# Exploring a minibinder against an Immunity protein 63 domain-containing protein

The target is an Immunity protein 63 domain-containing protein from Micrococcales.

Target sequence: MAESARLAEVARRVDECVAMLHAQSGLRPWHVTDTECLDAGFPYYREEHGRLFYRVQEKGRTLREDVVDDVEELVHLVMVDLVSEVAGAYELAHRRKGEDTRRQWFHLTEAWLTAMDPRWGALERERQALILRAYPFSS

Starting binder: GEEIAEMLAELVIKLHEIIEIFDDKKKESGDDSEIAKEILAFLRKLMKILYSILRELDFEAKKKKK

Folding the sequences together gives this model.
């Protein structure tokens, strides 16, 4: 797959996943991740020298850089962050009094990633287990 | 504390709605004027800052109840 063809495929698959996310949540990400560096802590992706990159930059500093070998893994990285953002936004609009706000946030993040790819859901469950081991739900 | 978090949550929700309206109009027209891009970029940055503050306030409140 040629370089420009891979970026086009990433964009197409991200758009498909965002449409699924919107159908389930009624919400859209604040910014759908693309190749534009906003330099404000929003992720972006690039293809350089035959490799795919997922980067976060703020005030001229690179805060995160993941080297990714294929389209599927790049789409996965993009969607983990977008789904978490939208699940968080959903929780704000449907906040349950007296409940740890992470319960709804974490549950929806896992559920919506699972709907896109069961492997993504399984990885999110593992990530959440590590967090909850350190900081259990308070209520 | 909780009143500030409620105000921030309401503000973040409203900003999100505004961003979606801008995105919908942009897709409808296909027009990418520089002014519209700059306004949207500012709104997204503001949203990210406010959301981060709100999540930090939520976490701090949970630590005290723990």
């Amino acid at each position: 797959m040629a370089e420009s063809a891979r970026l086009a495929e990433v964009a197409r698959r991200v758009d498909e996943c965002v449409a699924m996310l919107h159908a389930q949540s009624g919400l859209r990400p604040w910014h759908v991740t693309d190749t534009e560096c906003l330099d404000a802590g929003f992720p972006y992706y690039r293809e350089e020298h035959g490799r795919l990159f997922y980067r976060v930059q703020e005030k001229g500093r690179t805060l995160r850089e993941d080297v990714v070998d294929d389209v599927e893994e790049l789409v996965h990285l993009v969607m983990v962050d977008l789904v978490s953002e939208v699940a968080g936004a959903y929780e704000l609009a449907h906040r349950r009094k007296g409940e740890d706000t992470r319960r709804q946030w974490f549950h929806l993040t896992e559920a919506w990633l699972t709907a896109m790819d069961p492997r993504w859901g399984a990885l999110e469950r593992e990530r959440q287990a590590l967090i909850l081991r350190a900081y259990p739900f308070s209520s | 504390g909780e009143e500030i978090a409620e105000m921030l949550a309401e503000l973040v929700i409203k900003l999100h709605e505004i961003i979606e309206i801008f995105d919908d109009k942009k897709k409808e027209s296909g027009d990418d004027s520089e002014i519209a891009k700059e306004i949207l970029a500012f709104l997204r940055k503001l949203m990210k800052i406010l959301y981060s503050i709100l999540r930090e306030l939520d976490f701090e409140a949970k630590k005290k109840k723990k």

All structures and binding effects here are computed rather than measured, and they may be mistaken.

## Y51P and K62A

What do Y51P and K62A do to the starting binder? The calculation strongly disfavors them, so the start remains the incumbent, the best design so far. Binder Y51 originally rests against target W30, G88 and L92, while K62 forms a salt bridge with target D100. The new design cannot be placed reliably, perhaps because proline both removes the ring and disturbs the binder's second helix.

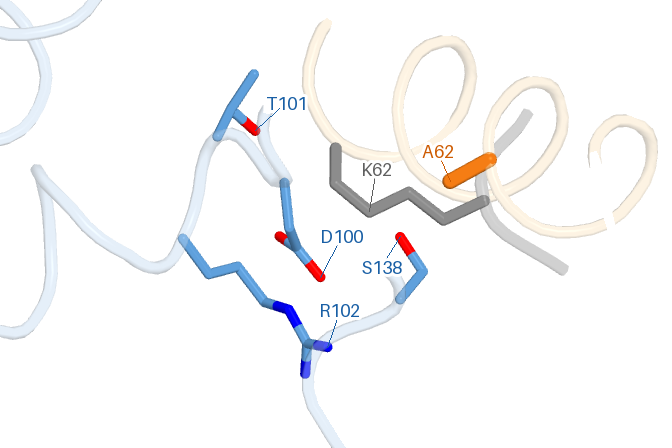
K62A near target D100 and T101, with the old side chain gray, the new one orange and target residues blue. Dashes in these pictures mark polar contacts in a single prediction; some don't hold up in repeat predictions, and the text doesn't count them.

## I13V and Y51F

How do I13V and Y51F fare? They are favored, and this design becomes the incumbent. On the binder's first helix, valine keeps isoleucine's contacts with target L92 and A93. Phenylalanine retains tyrosine's packing and also meets target E85. These small differences do not reveal which replacement helps.

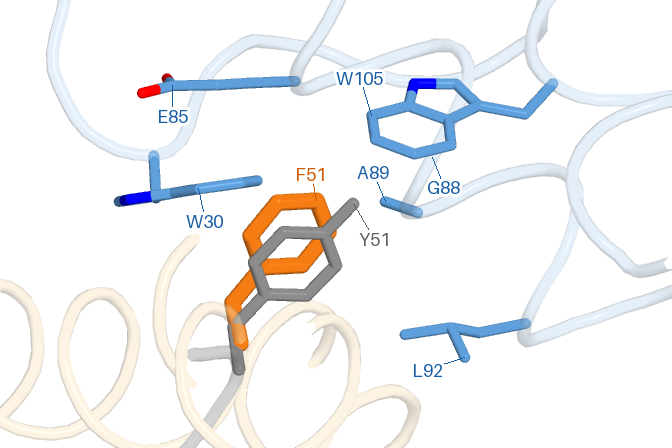
Y51F among target W30, E85, G88 and L92.

## M47I and F51I

What happens with M47I and F51I? The pair is heavily disfavored and dropped. Both original side chains lie against target W30, and no dependable complex emerges with the replacements. Isoleucine may lack the reach of methionine or the broad face of a ring.

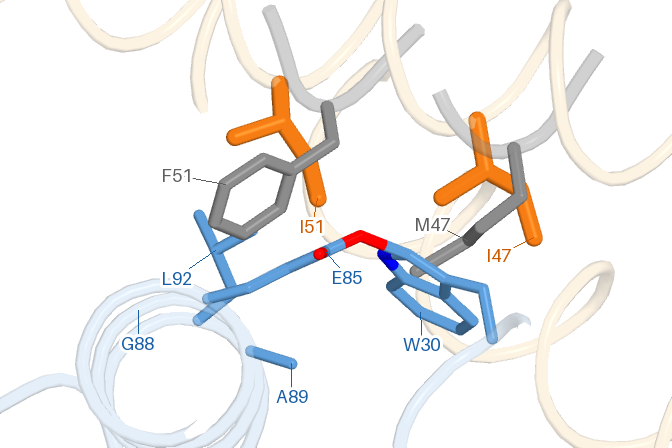
F51I and M47I beside target W30, G88 and L92.

## A9T, V13L and R55F

Does the calculation prefer A9T, V13L and R55F? No, it disfavors them by a wide margin. In the incumbent, A9 and V13 sit by target L92, while R55 pairs with target E91 and hydrogen-bonds to the target's G88 backbone. Phenylalanine can make neither bond, a possible cause, though the new arrangement is too uncertain to inspect.

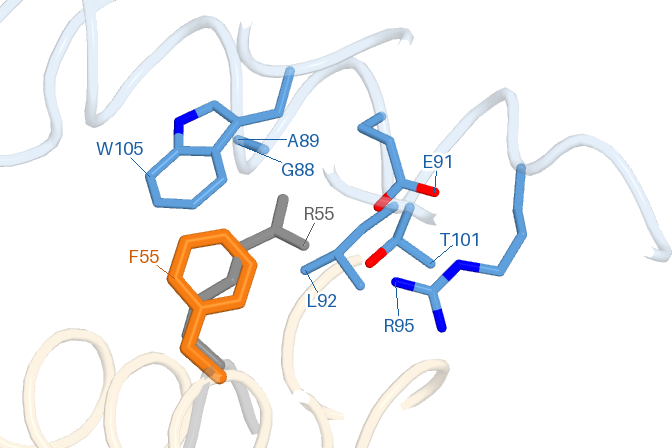
R55F near target G88, E91 and W105.

## A9R, I19M and D24W

Where do A9R, I19M and D24W leave the binder? It is sharply disfavored, and the incumbent stands. Originally A9 grazes target L92 and R95, I19 touches target W30, and D24 pairs with target R28. No reliable placement is found afterward. Charge repulsion near target R95 or the missing salt bridge could be responsible.

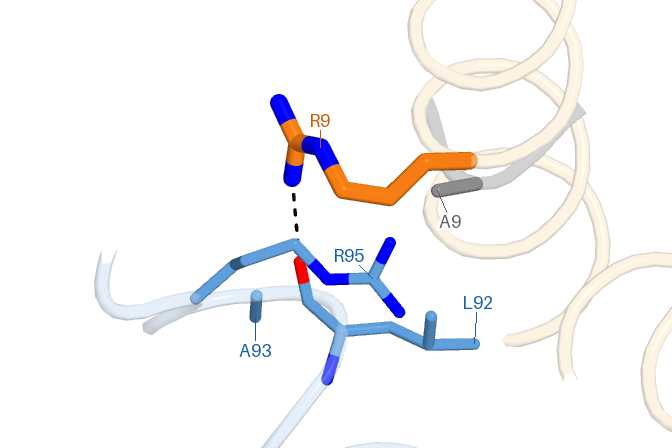
A9R beside target L92, A93 and R95.

## I19F, E20L and R55Q

What comes of I19F, E20L and R55Q? The calculation strongly disfavors the set, so none is kept. They enlarge a side chain facing target W30, replace a glutamate bonded to the target's R28 backbone, and remove the charge paired with target E91. Without a trustworthy new structure, the cause stays open.

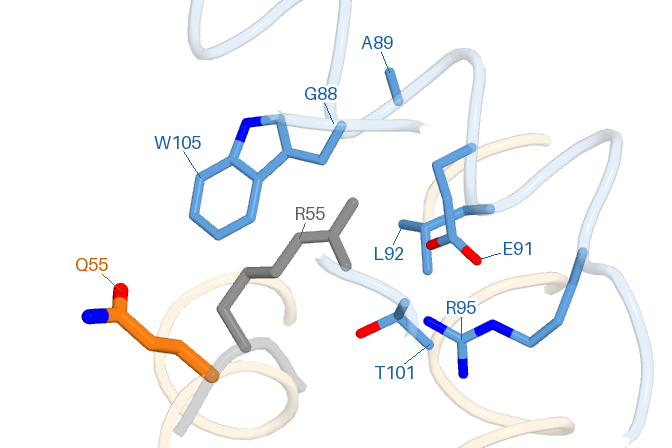
R55Q near target G88, E91 and W105, with the variant superimposed on the earlier design's pose.

## R44F, L54A and K66Q

How does a design with R44F, L54A and K66Q compare? It is greatly disfavored and set aside. Binder F44 keeps arginine's packing against target W30 and H31 and adds target L38 and F42, but loses the hydrogen bond to the W30 backbone. Binder A54 only brushes target L92, where leucine packed, and Q66 lets go of target A134 and Y135. The added packing apparently cannot offset these losses.

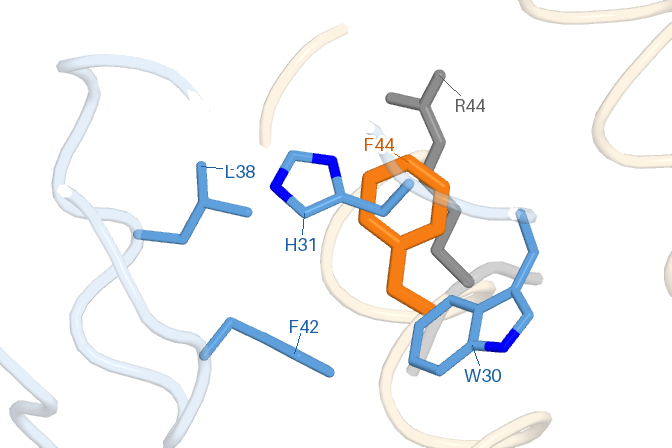
R44F among target W30, H31, L38 and F42.

## M47K and K62F

Are M47K and K62F an improvement? No, they are strongly disfavored, and the incumbent holds. Lysine puts a charge where methionine lay against target W30, and phenylalanine cannot keep the salt bridge to target D100. The resulting complex is uncertain, but burying that new charge is a plausible cost.

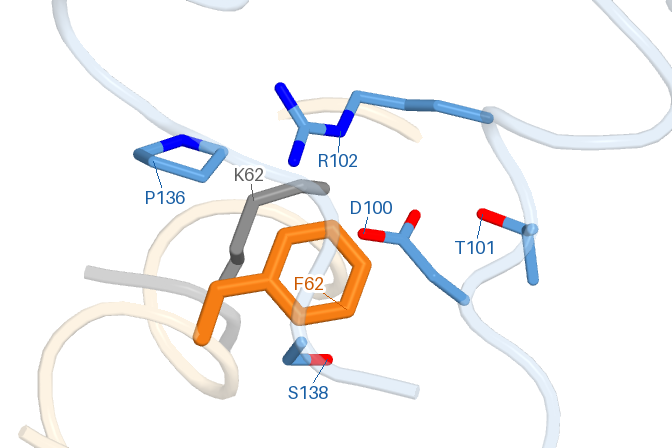
K62F near target D100, R102 and P136.

## F51H and K62Y

What is the effect of F51H and K62Y? The calculation is roughly indifferent, so neither is adopted. Binder H51 keeps target W30 and meets A89, but gives up the target's E85, G88 and L92. Binder Y62 leaves target D100 and R102 to lie against target Y135 and S138, hydrogen-bonding to the P136 backbone. A loss at one site may cancel a gain at the other.

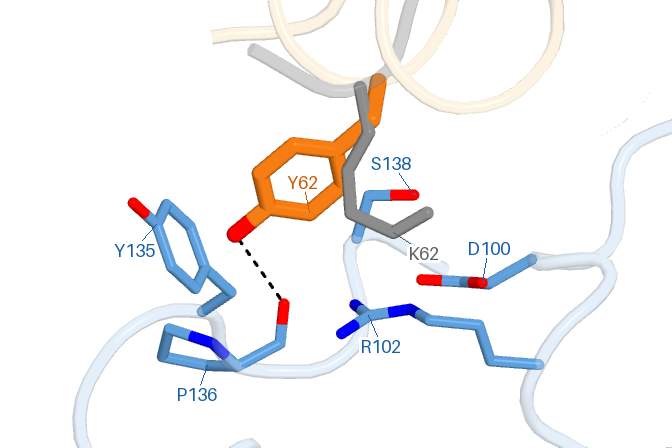
K62Y with target D100, R102, Y135, P136 and S138.

## V13L and K66E

How are V13L and K66E received? They are heavily disfavored and discarded. Leucine touches target L92 and A93 just as valine does, while glutamate at the binder's tip loses lysine's contacts with target A134 and Y135. Leucine's shape or the reversed charge may matter, but the contacts do not clearly explain so large a drop.

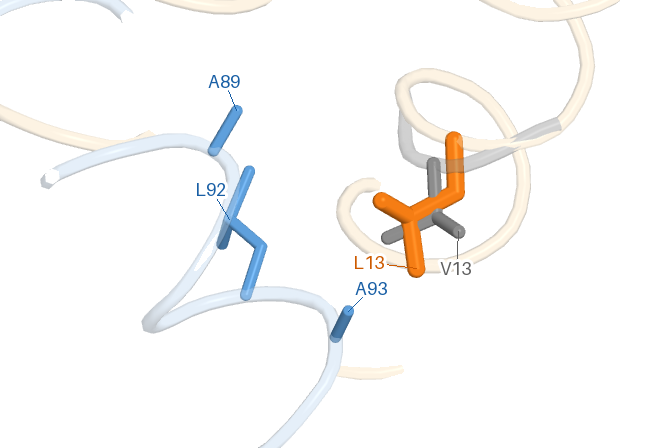
V13L beside target A89, L92 and A93.

## R55E and K62R

What follows from R55E and K62R? The design is disfavored by a large margin, leaving the incumbent in place. Binder E55 loses arginine's bonds to target G88 and E91 and scarcely reaches target W105. Binder R62 stays near target D100 and R102, without lysine's salt bridge. An acid probably suits the neighborhood of target E91 poorly.

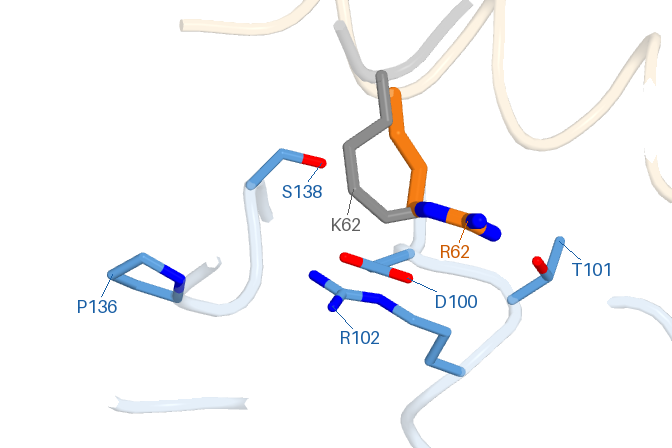
K62R near target D100 and R102.

## D58E and K62Q

Do D58E and K62Q shift the prediction? They are neither favored nor disfavored, and are not retained. Binder E58 preserves aspartate's bonds to target R95 and T101 while avoiding the like charge of target E91. Binder Q62 trades the salt bridge with target D100 for a hydrogen bond to target S138, suggesting that the bridge is replaceable.

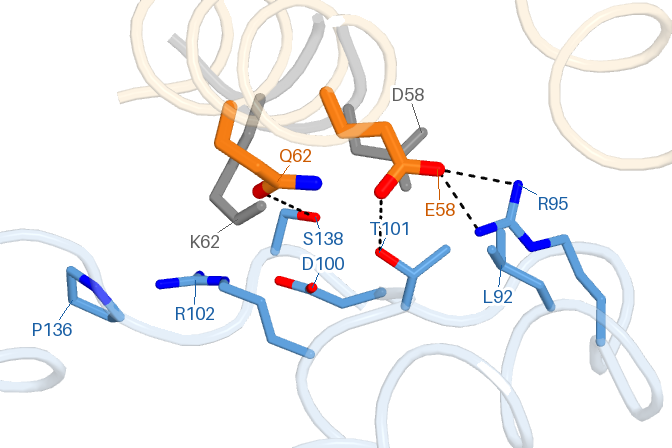
K62Q and D58E with target R95, D100, T101 and S138.

## D23E and K62W

What does the calculation make of D23E and K62W? It favors them, and both join the incumbent. Binder W62 leaves lysine's partners, target D100 and R102, to settle against target Y135 and S138 and hydrogen-bond to the P136 backbone. Binder E23 just grazes target R28 and W30, where aspartate had no lasting contact. The large ring against the target's terminal loop seems the likelier contributor, though it is not tested alone.

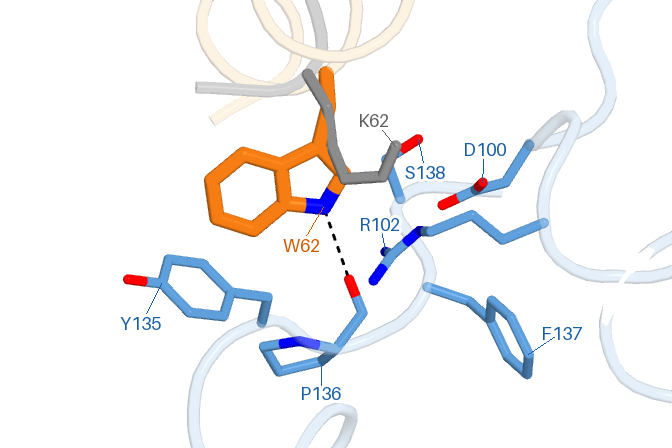
K62W with target D100, R102, Y135, P136 and S138.

## A41L, F51Y and K66Q

How do A41L, F51Y and K66Q perform? Together they are favored and carried forward. Binder L41 reaches target L38, a hydrophobic contact that alanine lacked. The restored Y51 keeps target W30, G88 and L92, and Q66 skims target S138, whereas lysine had no stable partner in the preceding incumbent. Binder E23 also gains a salt bridge to target R28, so the benefit may be shared.

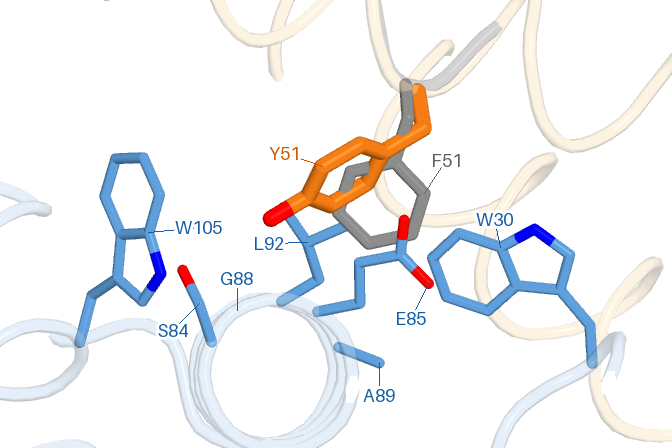
F51Y among target W30, G88 and L92.

## V13I and E20M

What changes with V13I and E20M? The calculation has no real preference, and the incumbent stays. Isoleucine meets target L92 and A93 as valine does. Methionine gives up glutamate's hydrogen bonds with target R28 but lies against both R28 and W30, while binder E23 loses its salt bridge. Packing may compensate for the lost polar contacts.

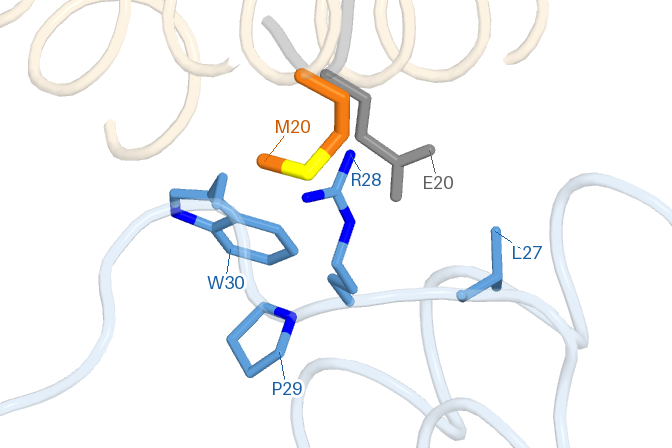
E20M beside target R28 and W30.

## A5R, M47N and R55E

Where does a design with A5R, M47N and R55E land? It is strongly disfavored and goes no further. Binder R5 brings a like charge near target R95, where alanine made no lasting contact. Binder N47 still touches target W30, but is more polar than methionine. Binder E55 again forfeits the bonds to target G88 and E91, strengthening the suspicion that arginine matters here.

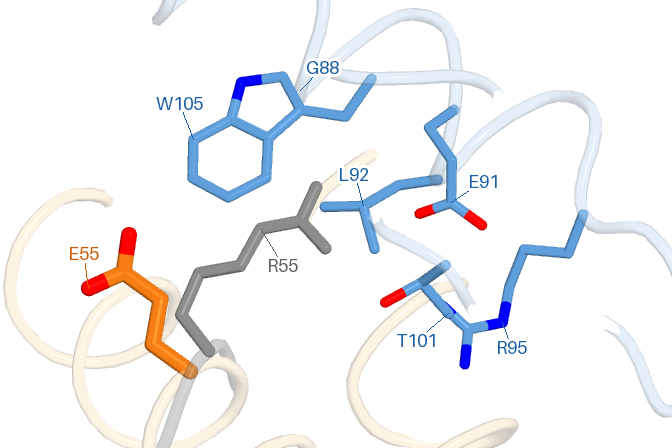
R55E near target G88, E91 and W105.

## V12F and Q66M

Do V12F and Q66M alter the picture? They come out about level with the incumbent and are not kept. Binder F12 extends valine's contact with target L92 to target W30 and A89, and M66 rests against target S138 more fully than glutamine. Extra contact does not necessarily improve predicted binding.

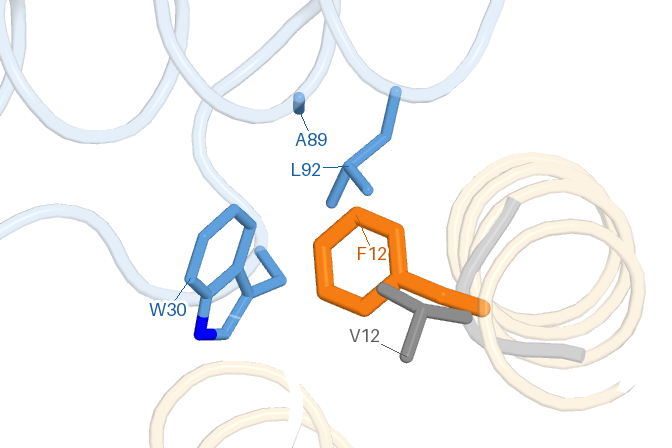
V12F beside target W30, A89 and L92.

## The resulting design

The best design overall comes from the A41L, F51Y and K66Q step and is strongly favored over the start. It carries I13V, D23E, A41L, K62W and K66Q, with tyrosine back at position 51, and its interface is modelled with confidence.

Final binder: GEEIAEMLAELVVKLHEIIEIFEDKKKESGDDSEIAKEILLFLRKLMKILYSILRELDFEAWKKKQ

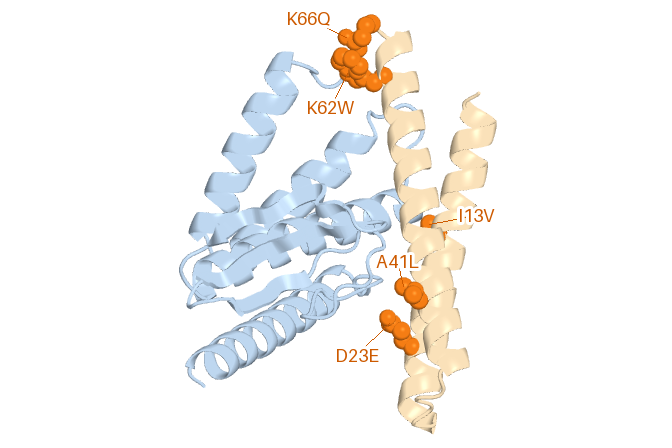
The final complex, with the target pale blue, the binder pale orange and side chains that differ from the start as orange spheres.

## What this target wants from a binder

The predictions favor largely hydrophobic cover for target W30 and L92, supplied by binder V12, V13, H16, I19, M47, Y51 and L54. Tyrosine or phenylalanine suits position 51, and valine or isoleucine suits position 13.

Around this core, they favor binder R55 against target G88 and E91, R44 at the target's W30 backbone, an acid at binder position 58 for target R95, and acids at 23 and 24 for target R28. Favored designs also add leucine at 41 beside target L38 and tryptophan at 62 along target Y135 to S138.

Because the replacements come in groups, individual blame is inferred. Still, the predictions argue against replacing binder R55 or M47, putting proline or isoleucine at 51 or leucine at 13, and adding positive charge to the first helix near target R95.